# Mutating a minibinder against a sialyltransferase

The target is alpha-N-acetylgalactosaminide alpha-2,6-sialyltransferase, and the binder is a helical protein of 94 residues. All structures and binding effects here are computed, so experiments might show something different.

Target sequence: MQWRDSFGLSQWKQLQSEYLPYGWKNQSFAIIGNTLDLLTHPDNGRVFERKSADACVRCAVVGNGGILNGSGQGKAIDGHDYVFRVNGAVIKGFERDVGSKTSFYGFTTNSVKNSFIAYQQDGFVSVPRDPGISYIFIPAEARDYVMLAAAARGVPVLSGVDKDSRASQIFGYNPEIRQLKMIHPSFIHYVTQRFLKSPWLVLFKDLYMPSTGAMMLMTALHSCDQVSAYGFITDNYKDFSDHYYDRVKKPLVFYANHDMVMEKNLWKTLHSQELLWLYQRETKK

Starting binder: MTDVERLRQLFFRAIEEQSFDLAFQAISVLVNSDDPKIKEMRQGLAENPDEYAEQMEAIIRREVKGPKGEFMIEFFSMLFDELRKLKEEQEARQ

Folding the sequences together gives this model.
């Protein structure tokens, strides 16, 4: 997680070699620096604070995949120490299948706004608001820094594609500073180069990045002692709807800016190596 | 200019101009280049050519209508036909 104390001239220079989301090439020092200066709480710089070095931290990471519809996994999910959710996470009415607990909500400004538009009729009318929740911005574009700064100041966005947008329209309230987190571009670069070095990088460059779900799952794998993945893509993804809250089965929607073939195969591999537990479900044709 | 830059230019020009001559040139660079990044791309696509082909066709049919979309489907079909040949040759040598 990046925050006030992680930013400086050395890091600014180091990250000038790559465009967003992997660095800050051609970005305004004032936009990046002034945004990170607002993140003044030590919690901004970490996922969570460990209460004991000996405690086993169990995390559930919940994607929105249709595999969870009728799964009955809600109690198992809520039994974890921390629960991560992403994007258009509809909870009300689906608690039996997806649980009710949210510790971390991961998103980009683009993904959350599109989710309100696309899934309002499915029940996505607010992001999660659990006591103690943290909101994890994924810095895919400059607008993510601009929106974080507006949220931290409690004011509308003053300029750009999101002009006049308010954090209260996204979160339903003005979050406290300690609730705001942003993934470091170096972590996105590391995940991409080490685990998700898609063939599409050659053609699509910085338009390509890991999915929001992948970024949350990798965050959990680097923070927690045990990680369980629910609602992620599996080999039999065609047997399930795109989302667990779809009223009519819809095929999974692929986008060129993520490599869902590589992500599917990565989760399968990590599961087989016992590095994460992947919820899988057998279905009849 | 690097083979990566050449591949990208040929690929996107082929789509914009709907030119099979440029598409064949792009495929030739993808298949034959010794550039390390292109070798990685070729190998990565060839590991799962049917899955990548299916994913790309679904994206194109949803987002690109008309003759440009039909050209792109044919272009990617030819590209993945070549990658399937490479996968089959690789498996036959094992």
């Amino acid at each position: 997680m990046q925050w006030r104390d992680s930013f400086g001239l050395s890091q600014w220079k180091q990250l000038q070699s790559e465009y967003l989301p992997y660095g800050w090439k051609n970005q305004s020092f004032a936009i990046i620096g002034n945004t990170l200066d607002l993140l003044t709480h030590p919690d901004n710089g970490r996922v969570f604070e460990r209460k004991s070095a000996d405690a086993c931290v169990r995390c559930a990471v919940v994607g929105n995949g249709g595999i969870l519809n009728g799964s009955g996994q809600g109690k198992a999910i809520d039994g974890h120490d921390y629960v991560f959710r992403v994007n258009g996470a509809v909870i009300k009415g689906f608690e039996r299948d997806v649980g009710s607990k949210t510790s971390f909500y991961g998103f980009t400004t683009n993904s959350v706004k599109n989710s309100f538009i696309a899934y309002q009729q499915d029940g996505f009318v607010s992001v999660p608001r659990d006591p103690g929740i943290s909101y994890i911005f994924i810095p895919a574009e400059a607008r993510d820094y601009v929106m974080l700064a507006a949220a931290a100041r409690g004011v509308p966005v003053l300029s750009g594609v999101d002009k006049d947008s308010r954090a209260s329209q996204i979160f339903g309230y003005n979050p406290e500073i300690r609730q705001l987190k942003m993934i470091h571009p170096s972590f996105i670069h590391y995940v991409t180069q080490r685990f998700l070095k898609s063939p599409w990088l050659v053609l699509f460059k910085d338009l390509y990045m890991p999915s929001t779900g992948a970024m949350m799952l990798m965050t959990a794998l680097h923070s927690c002692d045990q990680v369980s993945a629910y609602g992620f893509i599996t080999d039999n993804y065609k047997d399930f709807s795109d989302h667990y809250y779809d009223r009519v089965k819809k095929p999974l929607v692929f986008y060129a800016n993520h490599d869902m073939v590589m992500e599917k195969n990565l989760w399968k591999t990590l599961h087989s190596q016992e590095l994460l537990w992947l919820y899988q479900r057998e279905t009849k044709k | 200019m690097t083979d990566v830059e050449r591949l990208r230019q040929l690929f996107f020009r082929a789509i914009e101009e709907q030119s099979f001559d440029l598409a064949f040139q792009a495929i030739s660079v993808l298949v034959n280049s010794d550039d390390p990044k292109i070798k990685e791309m070729r190998q990565g696509l060839a590991e799962n050519p049917d899955e990548y082909a299916e994913q790309m066709e679904a994206i194109i049919r949803r987002e690109v209508k008309g003759p440009k979309g039909e050209f792109m489907i044919e272009f990617f079909s030819m590209l993945f036909d070549e990658l399937r040949k490479l996968k089959e040759e690789q498996e036959a040598r094992q």

Residues numbered up to 94 below belong to the binder, and higher numbers to the target. The starting design spans two patches. On the first, Leu7, Phe11 and Phe12 of helix 1 cover target Leu203 and Phe204, while Met41, Leu45 and Met56 gather around target Pro199 and Trp200. On the second, helix 4 runs along target Phe254, Tyr255 and Val261, with salt bridges from Glu51 to target Lys264 and from Glu54 to target Lys238.

Each mutant is made from and compared with the parent sequence, the best design so far.

## 1. Phe24Arg/Glu51Asp/Gln55Glu

Phe24 in helix 2 has no lasting target contact. Glu51 touches Val261 and pairs with Lys264, and Gln55 rests on Phe254 and Val261. Predicted binding is weaker, so the parent sequence stays.

The binder shifts: Arg24 and Asp51 make no stable contact, while Glu55 pairs with Lys197 and touches Val202. Aspartate may be too short to maintain the Lys264 bridge, though its effect is not isolated.

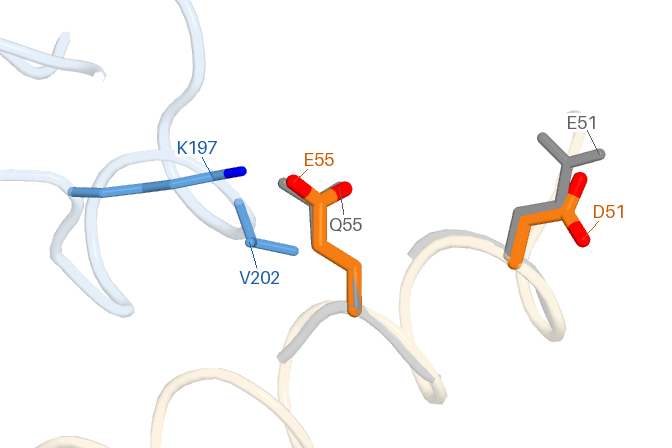
Gln55Glu and Glu51Asp with the old binder overlaid on the new pose, showing old side chains in gray, new ones in orange and target Lys197 and Val202 in blue. Each close-up shows one of several predicted models, with close polar atoms joined by dashes; the description keeps to bonds found in a majority of the models.

## 2. Arg8Thr/Glu63Phe

Arg8 in helix 1 hydrogen-bonds to the backbone of Val202 and Leu203, near the similarly charged Lys205. Glu63 in helix 4 grazes Tyr255. The pair is predicted to be very harmful and is dropped.

No reliable binding arrangement emerges. Threonine probably cannot reach the target backbone, but Phe63 may also contribute.

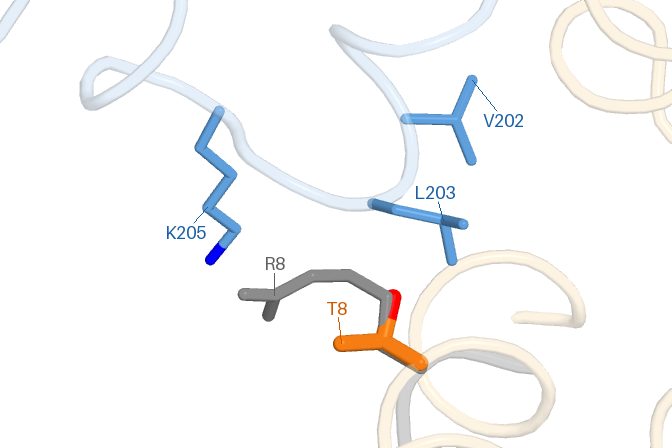
Arg8Thr overlaid on the parent pose, beside target Val202, Leu203 and Lys205.

## 3. Leu7Phe/Phe11Trp

Both original helix 1 residues lie against Leu203. This mutant is a far poorer predicted binder and is set aside.

Its placement is uncertain. Two enlarged side chains, one helical turn apart, may crowd the same target leucine.

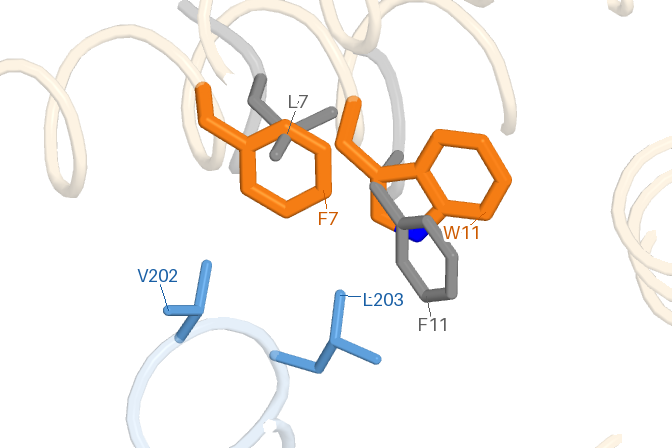
Leu7Phe and Phe11Trp with target Val202 and Leu203.

## 4. Glu51Asn

Only Glu51 changes, the residue that touches Val261 and bridges to Lys264. The mutation is predicted to impair binding severely and is not kept.

The binder has no dependable pose. Asparagine is shorter and neutral, suggesting that glutamate's reach, charge or both matter here.

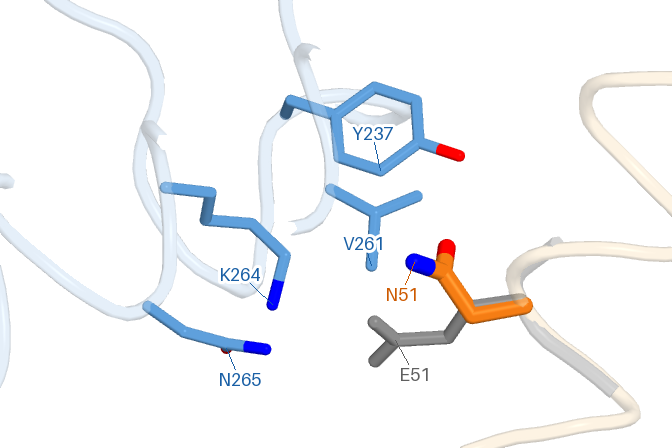
Glu51Asn on the parent pose, with target Tyr237, Val261, Lys264 and Asn265.

## 5. Arg8Ala/Met41Arg/Glu51Asp

Arg8 bonds to the target backbone, Met41 in helix 3 covers Pro199, Val202 and Leu203, and Glu51 pairs with Lys264. Predicted binding is much weaker, and the parent sequence stands.

No convincing complex forms. Lost polar contacts and a charge placed against a hydrophobic patch are both plausible causes.

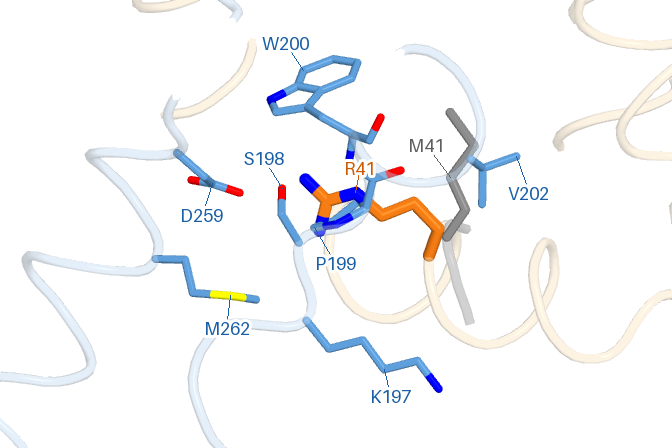
Met41Arg on the parent pose, near target residues including Pro199, Trp200 and Val202.

## 6. Arg8Leu/Glu51Phe/Gln55Phe

Hydrophobic residues replace Arg8 beside Val202 and Leu203, Glu51 beside Lys264, and Gln55 beside Phe254 and Val261. The result is expected to be a much weaker binder and is discarded.

Its position is unresolved. The new side chains cannot form the old hydrogen bonds or salt bridge, and added hydrophobic surface apparently does not compensate.

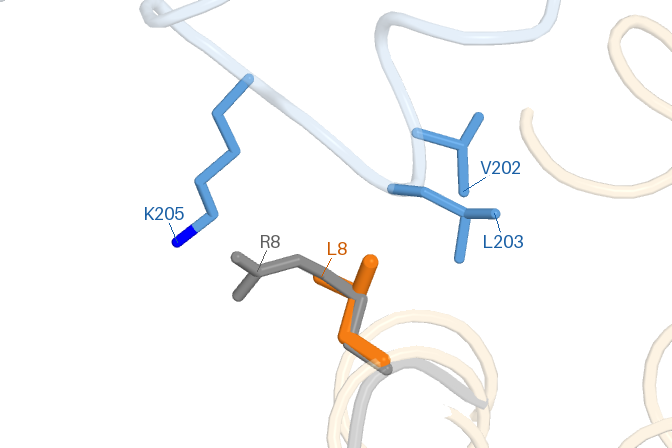
Arg8Leu on the parent pose, with target Val202, Leu203 and Lys205.

## 7. Phe80Gln

Phe80 in helix 5 only brushes Trp200. Glutamine here is predicted to be very harmful, so phenylalanine stays.

The binder can no longer be placed reliably, which so slight a contact does not explain. Phe80 may support the binder's own core.

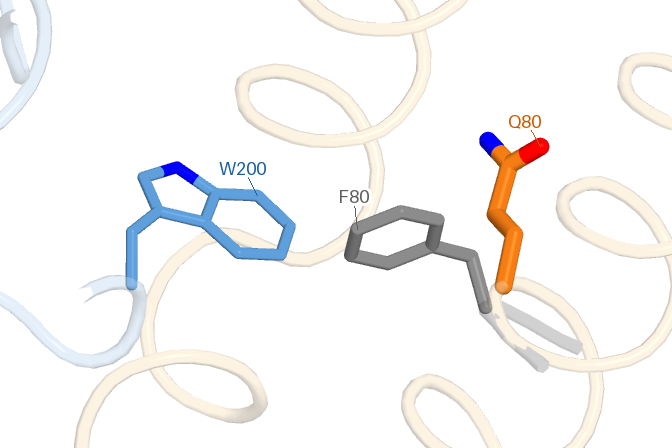
Phe80Gln on the parent pose, beside target Trp200.

## 8. Phe11Tyr

Phe11, which sits against Leu203, gains a hydroxyl group. The mutation is predicted to improve binding and joins the parent sequence.

Tyr11 rests on Phe204. Elsewhere, Met41 and Phe80 now engage Trp200 and Ile59 reaches Ala256, while Arg8 loses its hydrogen bond to Val202. This small addition may settle the whole interface more snugly.

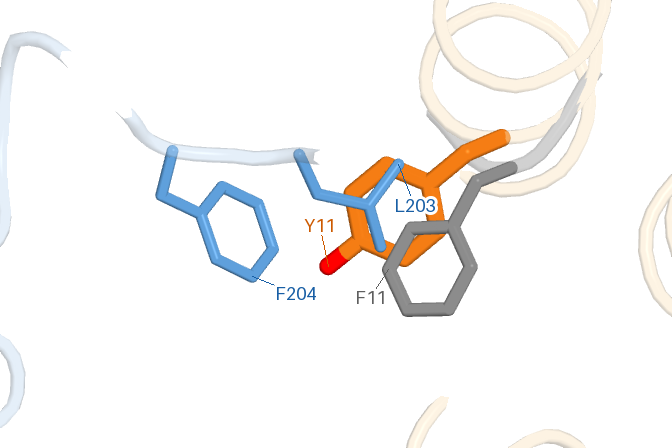
Phe11Tyr with target Leu203 and Phe204.

## 9. Lys37Glu/Gly44Met/Gln55Glu

In helix 3, Lys37 skims Val202 and Gly44 scarcely meets Pro199. Gln55 touches Phe254 and Val261 and bonds to the His258 backbone. Predicted binding is stronger, and all three mutations are carried forward.

Glu37 remains peripheral, while Met44 lies against Pro199 and Met262. Glu55 keeps its packing and bonds to the Met260 backbone, despite the nearby negative Asp259. Asn48 loses its packing against Val261. Filling the space beside glycine is a likely benefit, but the mutations are not separated. Gln55Glu also appears in the poorer first mutant, so its own value is unclear.

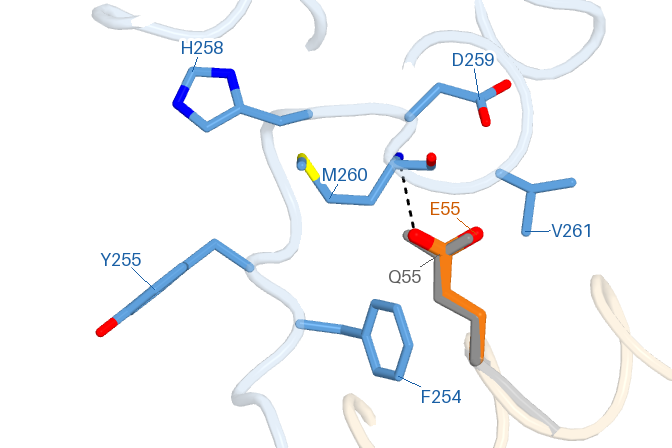
Gln55Glu among target residues including Phe254, His258, Asp259, Met260 and Val261.

## 10. Met44Leu/Asn48Met/Glu51Ile

Met44 touches Pro199 and Met262, loop residue Asn48 grazes Val261 and Asn265, and Glu51 bridges to Lys264. This combination is a poorer predicted binder and is not retained.

Met48 contacts Val261 and Asn265, and Ile51 contacts Tyr237 and Val261. However, Leu44 misses Met262 and the salt bridge is gone, losses that probably outweigh the new packing.

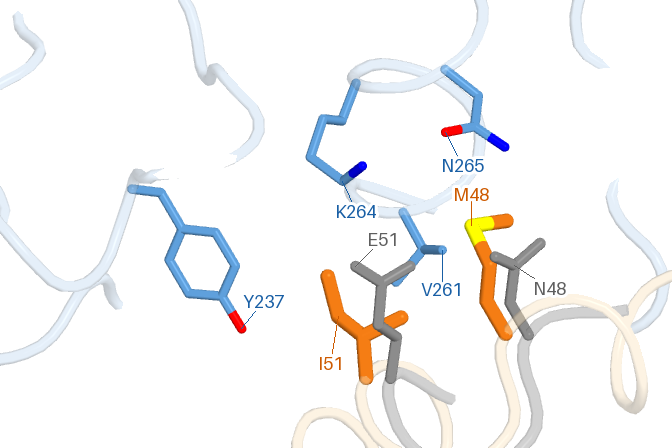
Glu51Ile and Asn48Met with target Tyr237, Val261, Lys264 and Asn265.

## 11. Leu45Phe

Leu45 in helix 3 nestles against Pro199 and Trp200. The substitution is predicted to impair binding, so leucine remains.

Phe45 keeps both partners. Arg8 gains a hydrogen bond to the Leu201 backbone and Glu55 gains one to Trp200, but Met41 loses contact with Trp200. The larger ring may disturb neighboring packing.

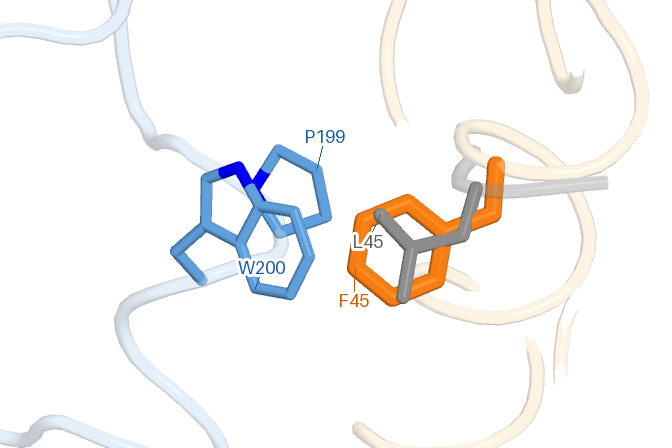
Leu45Phe with target Pro199 and Trp200.

## 12. Phe76Tyr

Phe76 in helix 5 contacts Trp200. Tyrosine is predicted to be harmless but offers no clear gain, and the parent sequence is unchanged.

Tyr76 still touches Trp200, while Val4 loses contact with Val202. The hydroxyl finds no target partner, so the shared ring presumably does the work.

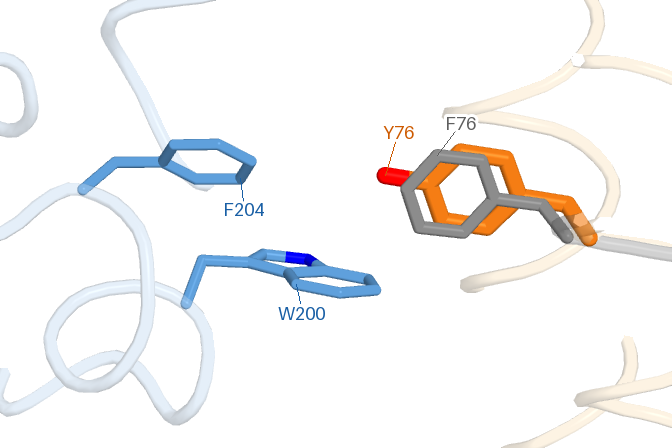
Phe76Tyr with target Trp200 and Phe204.

## 13. Glu55Tyr

Glu55 lies against Phe254 and Val261, near Asp259, and bonds to the Met260 backbone. The mutant is expected to be a far weaker binder and is dropped.

Tyr55 keeps that packing, adds Trp200 and bonds instead to the backbone of Tyr255 and His258. Val4 loses Val202. These contacts do not explain so large a decline, though a bulky ring could strain the fit.

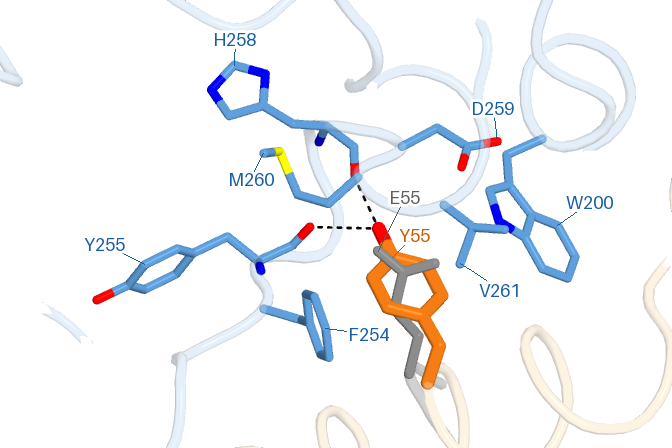
Glu55Tyr among target residues including Trp200, Phe254, Tyr255, His258 and Met260.

## 14. Ile38Phe/Glu51Gln

Ile38 in helix 3 lightly touches Val202, and Glu51 meets Val261 and Lys264. Predicted binding is far weaker, so neither mutation is kept.

No trustworthy pose results. Glutamine preserves glutamate's length, which points to the missing charge, although Phe38 could also be disruptive.

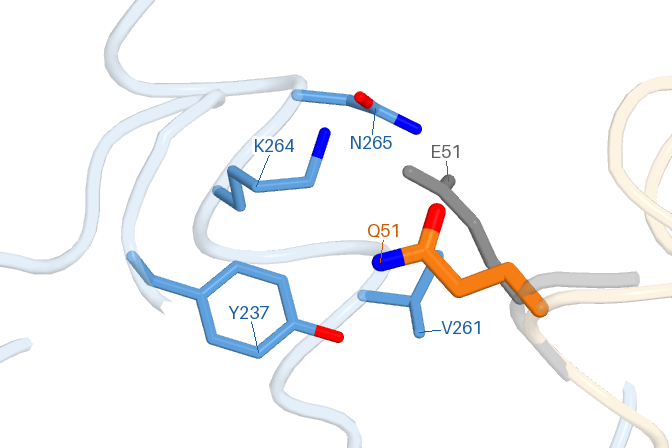
Glu51Gln with target Tyr237, Val261, Lys264 and Asn265.

## 15. Glu51Tyr/Phe80Leu

Glu51 pairs with Lys264, and Phe80 now rests against Trp200. Together the mutations are predicted to impair binding greatly, and the parent sequence stays.

The binding geometry is uncertain. Both positions were sensitive when changed alone, so losing either the charge or the ring at 80 could be responsible.

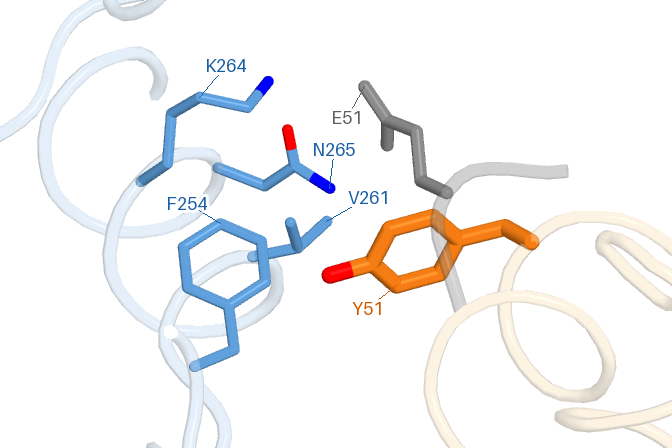
Glu51Tyr with target Phe254, Val261, Lys264 and Asn265.

## 16. Ser28Asp/Met56Arg

Ser28 in helix 2 makes no persistent target contact, while Met56 in helix 4 touches Trp200. The pair is predicted to be helpful and enters the parent sequence.

Asp28 stays out of contact. Arg56 lies against Trp200 and Phe204 and hydrogen-bonds to Tyr208. Arginine's long chain and flat, charged tip suit aromatic surroundings, making it the likelier contributor, though it is not tested alone.

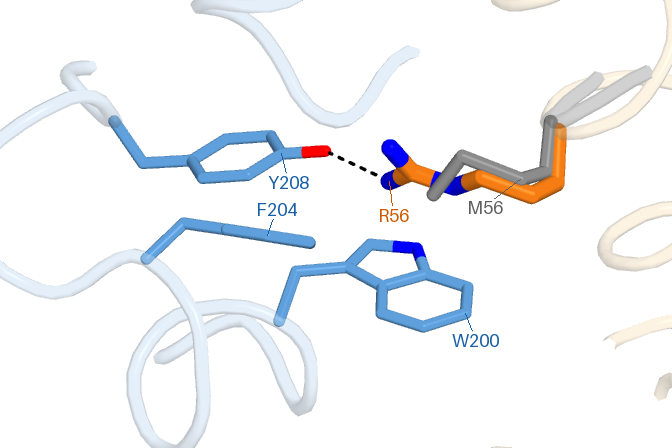
Met56Arg with target Trp200, Phe204 and Tyr208.

## The final design and what the target favors

The best design carries Phe11Tyr/Ser28Asp/Lys37Glu/Gly44Met/Gln55Glu/Met56Arg. It is a far better predicted binder than the start, with a confidently modelled interface.

Final binder: MTDVERLRQLYFRAIEEQSFDLAFQAIDVLVNSDDPEIKEMRQMLAENPDEYAEEREAIIRREVKGPKGEFMIEFFSMLFDELRKLKEEQEARQ

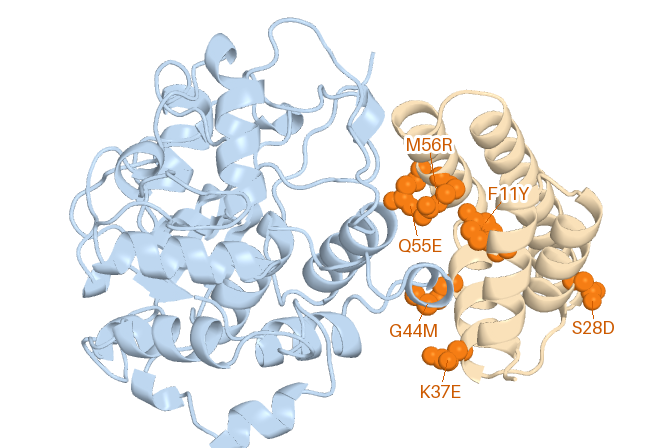
The final complex, with the target pale blue, the binder pale orange and side chains that differ from the start as orange spheres.

The predictions favor a closely fitted hydrophobic cover over target Pro199, Trp200, Leu203 and Phe204: leucines at binder positions 7 and 45, flexible methionines at 41 and 44, tyrosine at 11, and aromatic rings at 12, 76 and 80. Long polar side chains complete this patch, with Arg8 reaching the target backbone and Arg56 reaching Tyr208.

On the second patch, they favor glutamate at 51 opposite target Lys264, as every mutant replacing it has weaker predicted binding. Glu55 bonds to the target backbone. Tyr52, Glu54, Ile59 and Arg62 also make contacts, although alternatives there are untested.

The predictions argue against shortening or neutralizing Glu51, making position 80 polar, or placing aromatic rings at 45 or 55. Combined mutations also caution, less directly, against replacing Arg8, charging position 41, or enlarging 7 and 11 together.